# Fitting an antibody to a putative zinc ribbon protein

How does an antibody cover a surface that mixes oily side chains with charged and polar ones? Burying hydrocarbon is generally favorable, but a polar group that loses its water needs a new partner. This site, on a putative zinc ribbon domain-containing protein from Flavobacteriaceae, sets leucines and isoleucines beside glutamates and glutamines.

Target sequence: MKPVICQSCGLPFTIEISGTNRDGSKNMDYCINCFKNGEFVDHSLSLHELEIKLLEMAEIHNEISLEEAQQIIRILPDLKRWKMSSI

Starting antibody Fv: VH: QVQLVQSGAEVKKPGASVKVSCKASGYFFYNLILNWMRQAPGQGLEWMGWIDINSGETTYADKFQGRVTFTLDTSISTAYMELSRLRSDDTAVYYCAREFAFDPNGNTYISIWGQGTLVTVSS VL: DVVMTQSPLSLPVTLGQPASISCRSSQSLVDSDGDSQLHWYLQKPGQSPQLLIYLASDRFSGVPDRFSGSGSGTDFTLKISRVEAEDVGVYYCMQNLEDTATFGQGTKLEIK

The predicted pose of the binder on its target:
Amino acid sequence: MKPVICQSCGLPFTIEISGTNRDGSKNMDYCINCFKNGEFVDHSLSLHELEIKLLEMAEIHNEISLEEAQQIIRILPDLKRWKMSSI
Amino acid sequence: QVQLVQSGAEVKKPGASVKVSCKASGYFFYNLILNWMRQAPGQGLEWMGWIDINSGETTYADKFQGRVTFTLDTSISTAYMELSRLRSDDTAVYYCAREFAFDPNGNTYISIWGQGTLVTVSS
Amino acid sequence: DVVMTQSPLSLPVTLGQPASISCRSSQSLVDSDGDSQLHWYLQKPGQSPQLLIYLASDRFSGVPDRFSGSGSGTDFTLKISRVEAEDVGVYYCMQNLEDTATFGQGTKLEIK
């Protein structure tokens, strides 16, 4: 079964780390690091800030590769959270 | 950047078992699936199976079913592959490789490989 | 079981000339989203394999644009427009439809 892609941060997640809706049920659009209790964890996050965070995950935190970060950055504008703000 | 660092080379006798470790840098949470492959000297790549990092679910290639076991120790960001009842034709370089997803449809790709572990089985 | 067949198995090429590698699967690799689950890897001498092309035609980040992939369903091609010395190695196609994986036999590219 394919993993889901967090529609905010672009990172893959499994059901164990999905976000939560206001009623406590699992949200399958966003991961737990991005969406809790029906709200984005960081309401003011911009695409530019997210791109920087992804590069830091690769270069500083050693959590992903630079190539993986660049690939995620490429798809960010197409994600649900960001489609409405791509002007 | 993320790295997968595997344990050192092993020399084993037929009938023994080998356990190869694969340690991920950084937070293990972002690894989705670890695949295990092997490559006999002068031969092509052969897929052995995978383990889901979050659920612990495993799938083994039919050829290895019953002889191979994948396990995890998430507290130290490490995966293990154990192959039992070794034969001389199990001599190979064994690789772990992580699967990651970076497209809108959730397709996954094996993008990061460990350096490989030579296992030599000789009498 | 899905069988992956590569041709040629040995590919001597003159520097600067094009190269083409074929991969054929025993069944369609198109998933329910219409994506061909076919990927290309290069294993340079003494190194671990590295991803070149995913989903038949998409270049992975950092891969030079002289590499291109094409095809759908069962027949796939990797092309190198101008072979360079650093392209030497063994090229593998790989399918991962249905939670299992299969590699082709490999194509060894050498400079003649």

Numbering runs sequentially along each chain rather than by an antibody scheme. All structures and mutation effects here are computed predictions, not measurements. Each trial mutates the incumbent, the best design so far.

## Trial 1: heavy F100L and light Y54R

Should we expect looser binding after heavy F100L and light Y54R?

Prediction: Yes, far looser. The starting design stays.

Heavy Phe100, in CDR-H3, nestles against target Pro12, Ile64, Glu68 and Ile72, while light framework Tyr54 hydrogen-bonds to target Gln71 and Arg74. The variant loses both rings and cannot be placed reliably on the target. Neither mutation can be blamed individually.

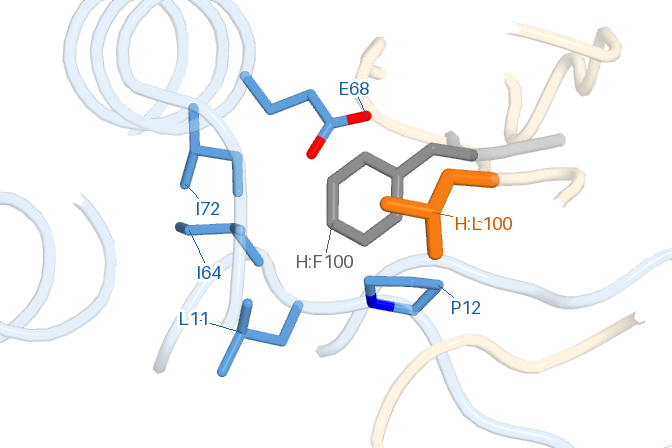
Heavy F100L, with the old side chain gray, the new one orange, and target Leu11, Pro12, Ile64, Glu68 and Ile72 blue. These views use one predicted model apiece and draw its polar contacts as dashes; the text counts only contacts that most of the models share.

## Trial 2: heavy F100S

Do the predictions make heavy F100S worth synthesizing for tighter binding?

Prediction: No, it probably binds far worse.

No dependable complex emerges. Small, polar serine presumably leaves the mostly hydrophobic patch beneath heavy Phe100 uncovered.

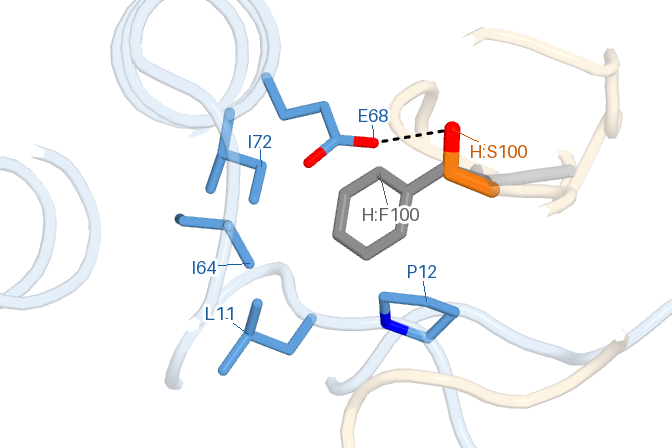
Heavy F100S with target Leu11, Pro12, Ile64, Glu68 and Ile72.

## Trial 3: heavy F29M

Is heavy F29M expected to strengthen binding?

Prediction: Yes, likely. It becomes the incumbent.

Neither phenylalanine nor the more flexible methionine touches the target consistently from this CDR-H1 position. Elsewhere, light Phe60 gains contact with target Glu68, but the contacts do not clearly explain the improvement.

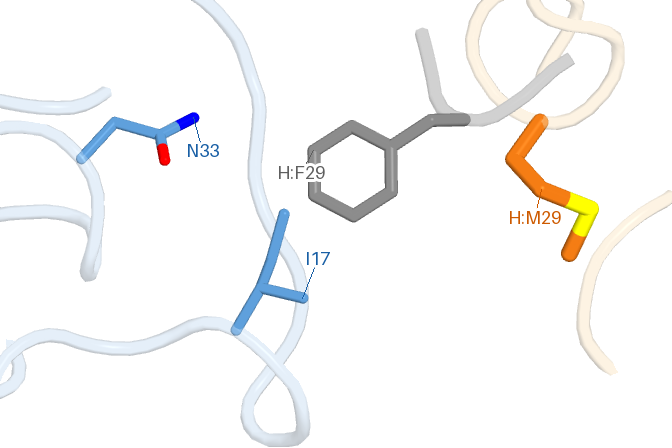
Heavy F29M with target Ile17 and Asn33.

## Trial 4: heavy F102Y

Is the target predicted to be held less tightly after heavy F102Y?

Prediction: Yes, much less tightly.

Heavy Phe102, in CDR-H3, lies against target Glu68 and Gln71 on a helix. Tyrosine adds only a hydroxyl, which may lack room or a hydrogen-bond partner, though there is no trustworthy structure to check.

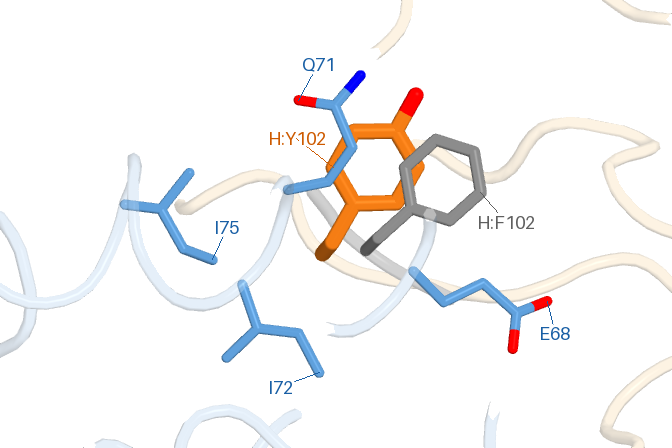
Heavy F102Y with target Glu68, Gln71, Ile72 and Ile75.

## Trial 5: heavy D103E

Is heavy D103E worth making, judged by expected affinity?

Prediction: No, it probably binds worse.

Both acids only graze target Ile5 and Ile75, but with glutamate, heavy Phe102 and light Phe60 lose contact with target Glu68. The charge is unchanged, so the extra methylene may disturb how CDR-H3 sits.

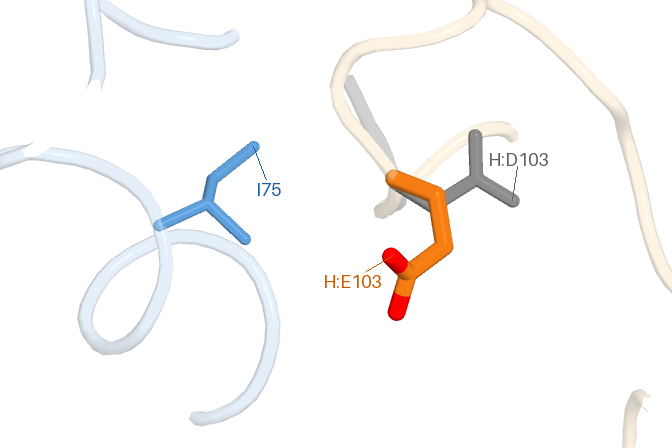
Heavy D103E with target Ile75.

## Trial 6: heavy D103N

Is heavy D103N likely to improve predicted binding?

Prediction: No, it probably weakens it greatly.

Asparagine keeps aspartate's size but removes its charge, and the variant finds no convincing placement. Since heavy Asp103 hardly meets the target, its short carboxylate may instead support the loop's shape.

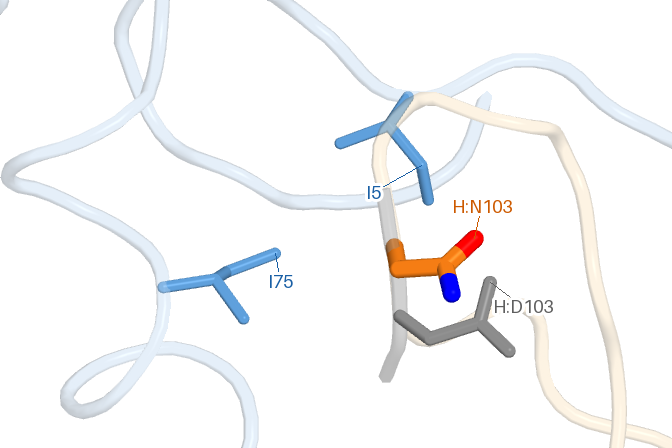
Heavy D103N with target Ile5 and Ile75.

## Trial 7: heavy N54Q and S111N

Will modelled binding be weaker after heavy N54Q and S111N?

Prediction: Yes, far weaker.

In CDR-H2, heavy Asn54 only brushes target Thr14, whereas the longer glutamine hydrogen-bonds to it and reaches target Glu16 and Ile17. In CDR-H3, heavy Asn111 retains serine's hydrogen bond to target Glu68 but not its packing. Heavy Phe102 and light Phe60 also leave that glutamate, and heavy Val2 loses its backbone hydrogen bond to target Ile64. The losses apparently outweigh the gains, though this trial cannot separate the mutations.

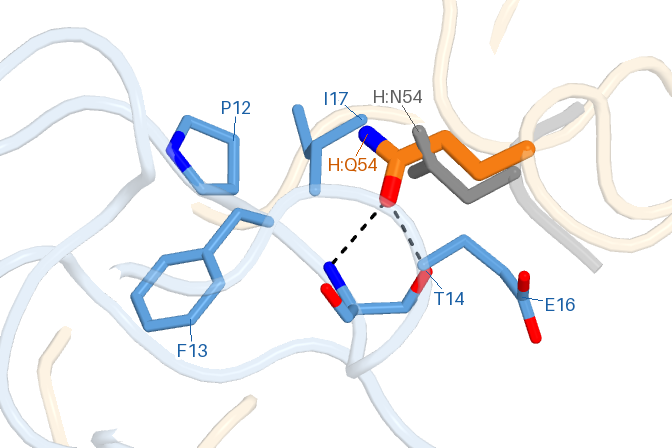
Heavy N54Q with target Thr14, Glu16 and Ile17, the old binder overlaid on the new pose.

## Trial 8: heavy P104L

Does heavy P104L merit synthesis on its predicted binding?

Prediction: Yes, it likely binds more tightly. It becomes the incumbent, with heavy Met29 retained.

Proline at this CDR-H3 position contacts target Ile75. Leucine keeps that contact and extends to target Asp78, although light Phe60 slips off target Glu68. The longer hydrocarbon plausibly covers more of the helix, and removing proline may also relax the backbone.

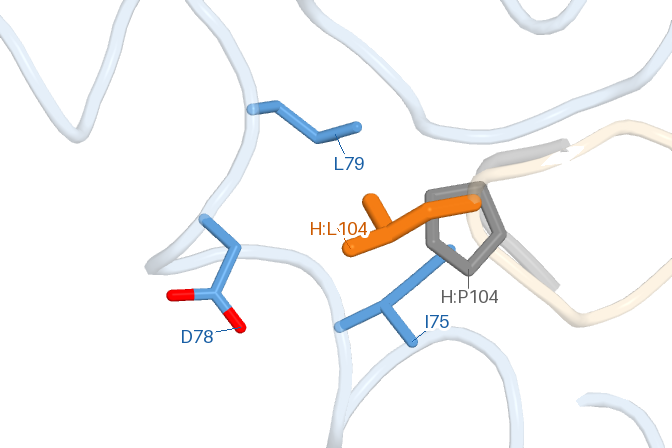
Heavy P104L with target Ile75, Asp78 and Leu79.

## Trial 9: heavy L104I and light F60S

Are heavy L104I and light F60S expected to strengthen binding?

Prediction: No, they probably weaken it sharply.

Isoleucine branches nearer the backbone and only skims target Ile75, Asp78 and Leu79, where leucine rested against the first two. In CDR-L2, light Ser60 trades ring contacts with target Glu67 and Gln71 for a hydrogen bond to Glu67. Either loss of packing could be responsible.

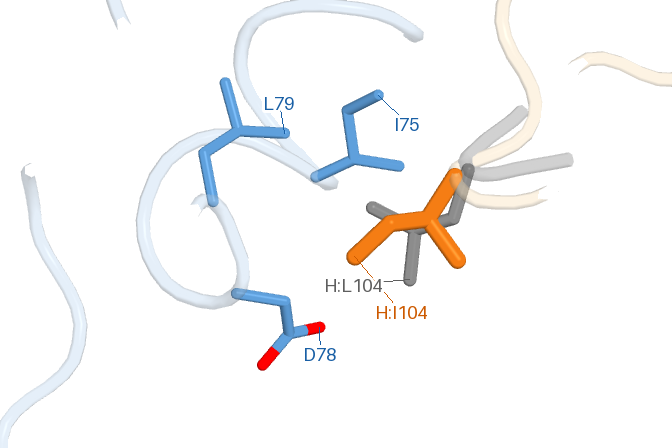
Heavy L104I with target Ile75, Asp78 and Leu79.

## Trial 10: heavy M29E and I53L

Should we expect a looser hold after heavy M29E and I53L?

Prediction: No, a tighter one. Both join heavy Leu104 in the new incumbent.

Heavy Glu29 hydrogen-bonds to target Asn33, an amide well suited to a carboxylate, where methionine had no lasting contact. Heavy Phe28 settles onto target Met57, Glu63 and Ile64 as heavy Tyr30 leaves the first two. Heavy position 53, in CDR-H2, has no steady target contact before or after. The rearranged CDR-H1 may explain the gain, but either mutation could contribute.

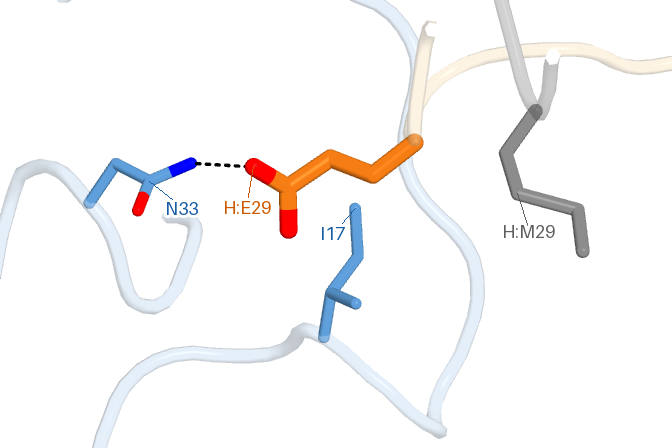
Heavy M29E with target Ile17 and Asn33, the old binder overlaid on the new pose.

## Trial 11: heavy L104G

Is heavy L104G worth synthesizing for better predicted affinity?

Prediction: No, it probably binds worse.

Glycine gives up leucine's packing against target Ile75 and Asp78, leaving only faint contact with target Ile5 and Ile75. This supports a role for the side chain itself, although glycine may also make the loop too mobile.

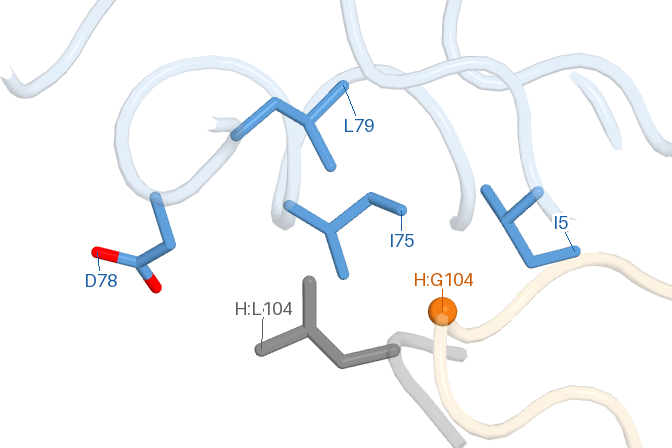
Heavy L104G with target Ile5, Ile75, Asp78 and Leu79.

## Trial 12: heavy F102Y

Is heavy F102Y predicted to strengthen binding in the present incumbent?

Prediction: No, it probably weakens it greatly.

This time the contacts are visible. Tyrosine keeps phenylalanine's contact with target Gln71 but loses Glu68, and heavy Ser111 stops packing against that glutamate too. Two backgrounds now suggest that the hydroxyl fits poorly.

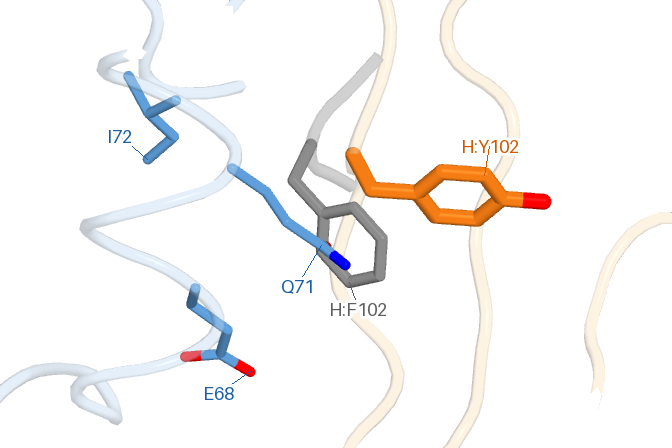
Heavy F102Y with target Glu68, Gln71 and Ile72.

## Trial 13: heavy F100W

Will computed binding be looser after heavy F100W?

Prediction: Yes, far looser.

Tryptophan preserves contacts with target Leu11, Pro12, Ile64 and Glu68 but loses Ile72. Heavy Gln1 also parts from target Ala58 and Ser65, while CDR-H1 and CDR-H2 pick up contacts. The larger ring seems to shift the antibody on the target.

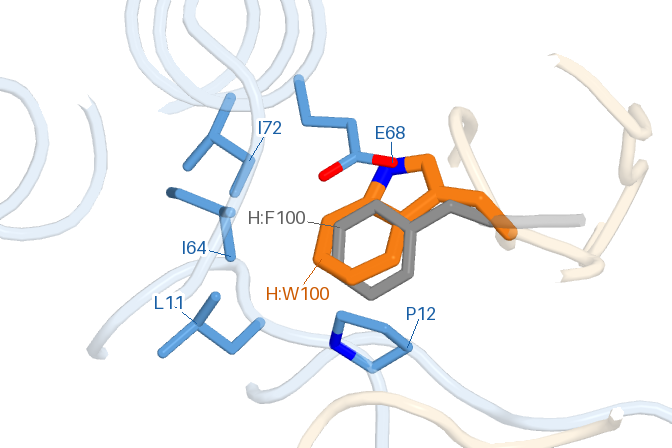
Heavy F100W with target Leu11, Pro12, Ile64, Glu68 and Ile72.

## Trial 14: heavy F100K and S111N

Does expected affinity justify making heavy F100K with S111N?

Prediction: No, the pair probably binds far worse.

Lysine puts a charge where heavy Phe100 met mostly hydrocarbon, and asparagine enlarges heavy Ser111 beside target Glu68. Either could be costly, and the modelled complex is too uncertain to say more.

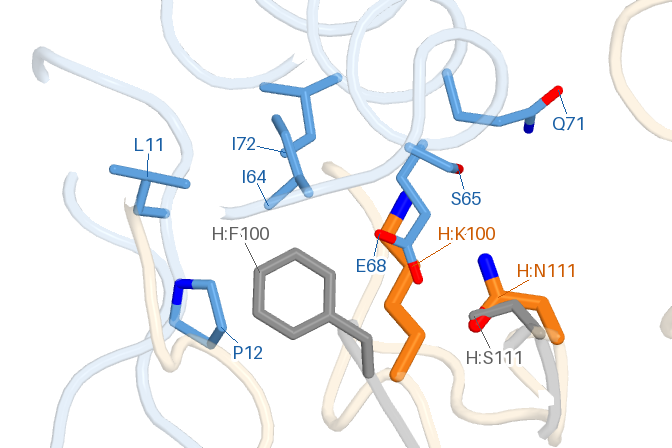
Heavy F100K and S111N overlaid on the earlier design's pose, with target Pro12, Ile64, Glu68 and Ile72.

## Trial 15: heavy F28S

Is heavy F28S likely to raise predicted affinity?

Prediction: No, it probably lowers it.

In CDR-H1, serine still meets target Glu63 but loses the ring's contacts with target Met57 and Ile64. Heavy Tyr30 also comes away from target Phe13 and Cys31. The ring appears to cover hydrophobic surface and help seat its loop.

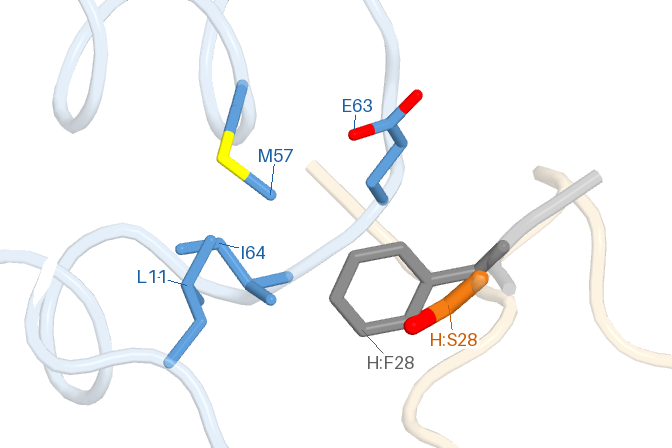
Heavy F28S with target Leu11, Met57, Glu63 and Ile64.

## Trial 16: heavy S111N

Is weaker binding expected from heavy S111N alone?

Prediction: Yes, much weaker.

Asparagine still hydrogen-bonds to target Glu68, but both it and heavy Ile112 lose packing there, suggesting that the amide is too bulky. This mutation could account for the outcomes of trials 7 and 14, so the effects of its partners remain unknown.

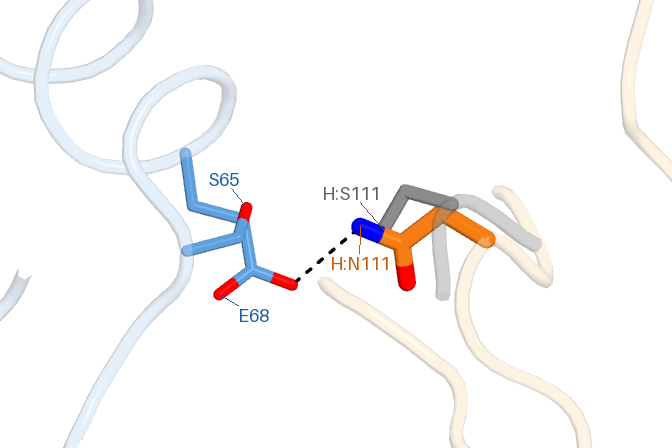
Heavy S111N with target Ser65 and Glu68.

## Trial 17: light D33A

Is light D33A worth making for tighter predicted binding?

Prediction: Probably not; binding looks about unchanged. The incumbent stays.

Light Asp33, in CDR-L1, forms a salt bridge with target Lys2, while alanine makes no consistent contact. The bridge may be worth little because water competes for both charges.

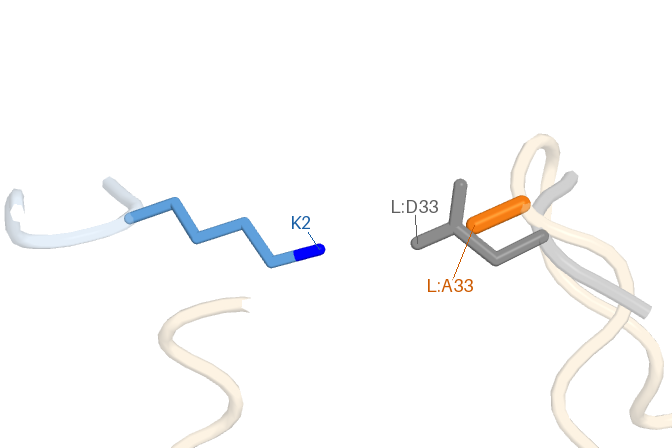
Light D33A with target Lys2.

## The design with heavy F29E, I53L and P104L

The best design overall comes from trial 10 and is predicted to bind far better than the start.

Final sequence: VH: QVQLVQSGAEVKKPGASVKVSCKASGYFEYNLILNWMRQAPGQGLEWMGWIDLNSGETTYADKFQGRVTFTLDTSISTAYMELSRLRSDDTAVYYCAREFAFDLNGNTYISIWGQGTLVTVSS VL: DVVMTQSPLSLPVTLGQPASISCRSSQSLVDSDGDSQLHWYLQKPGQSPQLLIYLASDRFSGVPDRFSGSGSGTDFTLKISRVEAEDVGVYYCMQNLEDTATFGQGTKLEIK

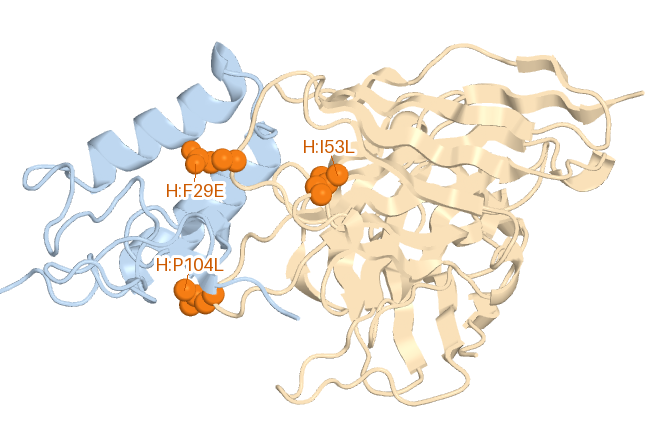
The final complex, with the target pale blue, the binder pale orange and side chains that differ from the start as orange spheres.

## What this target wants

The predictions favor a closely fitted heavy CDR-H3. They prefer phenylalanine at heavy 100 over target Leu11, Pro12, Ile64 and Ile72, phenylalanine at heavy 102 against target Glu68 and Gln71, and leucine at heavy 104 reaching target Ile75 and Asp78. Small, polar heavy Ser111 suits target Glu68, and heavy Asp103 is favored despite scant contact.

In CDR-H1, they favor a ring at heavy 28 over target Met57 and Ile64, along with heavy Glu29 facing target Asn33, tested only together with heavy Leu53. Heavy Gln1, Val2 and Arg98 and light Tyr54, Phe60 and Ser61 also line the interface, though none is tested alone. The salt bridge from light Asp33 looks dispensable.

The predictions argue against serine or tryptophan at heavy 100, an added hydroxyl at heavy 102, lengthening or neutralizing heavy 103, enlarging heavy 111, and trimming heavy 28 or 104. At this site, even a chemically conservative mutation can carry a large predicted cost.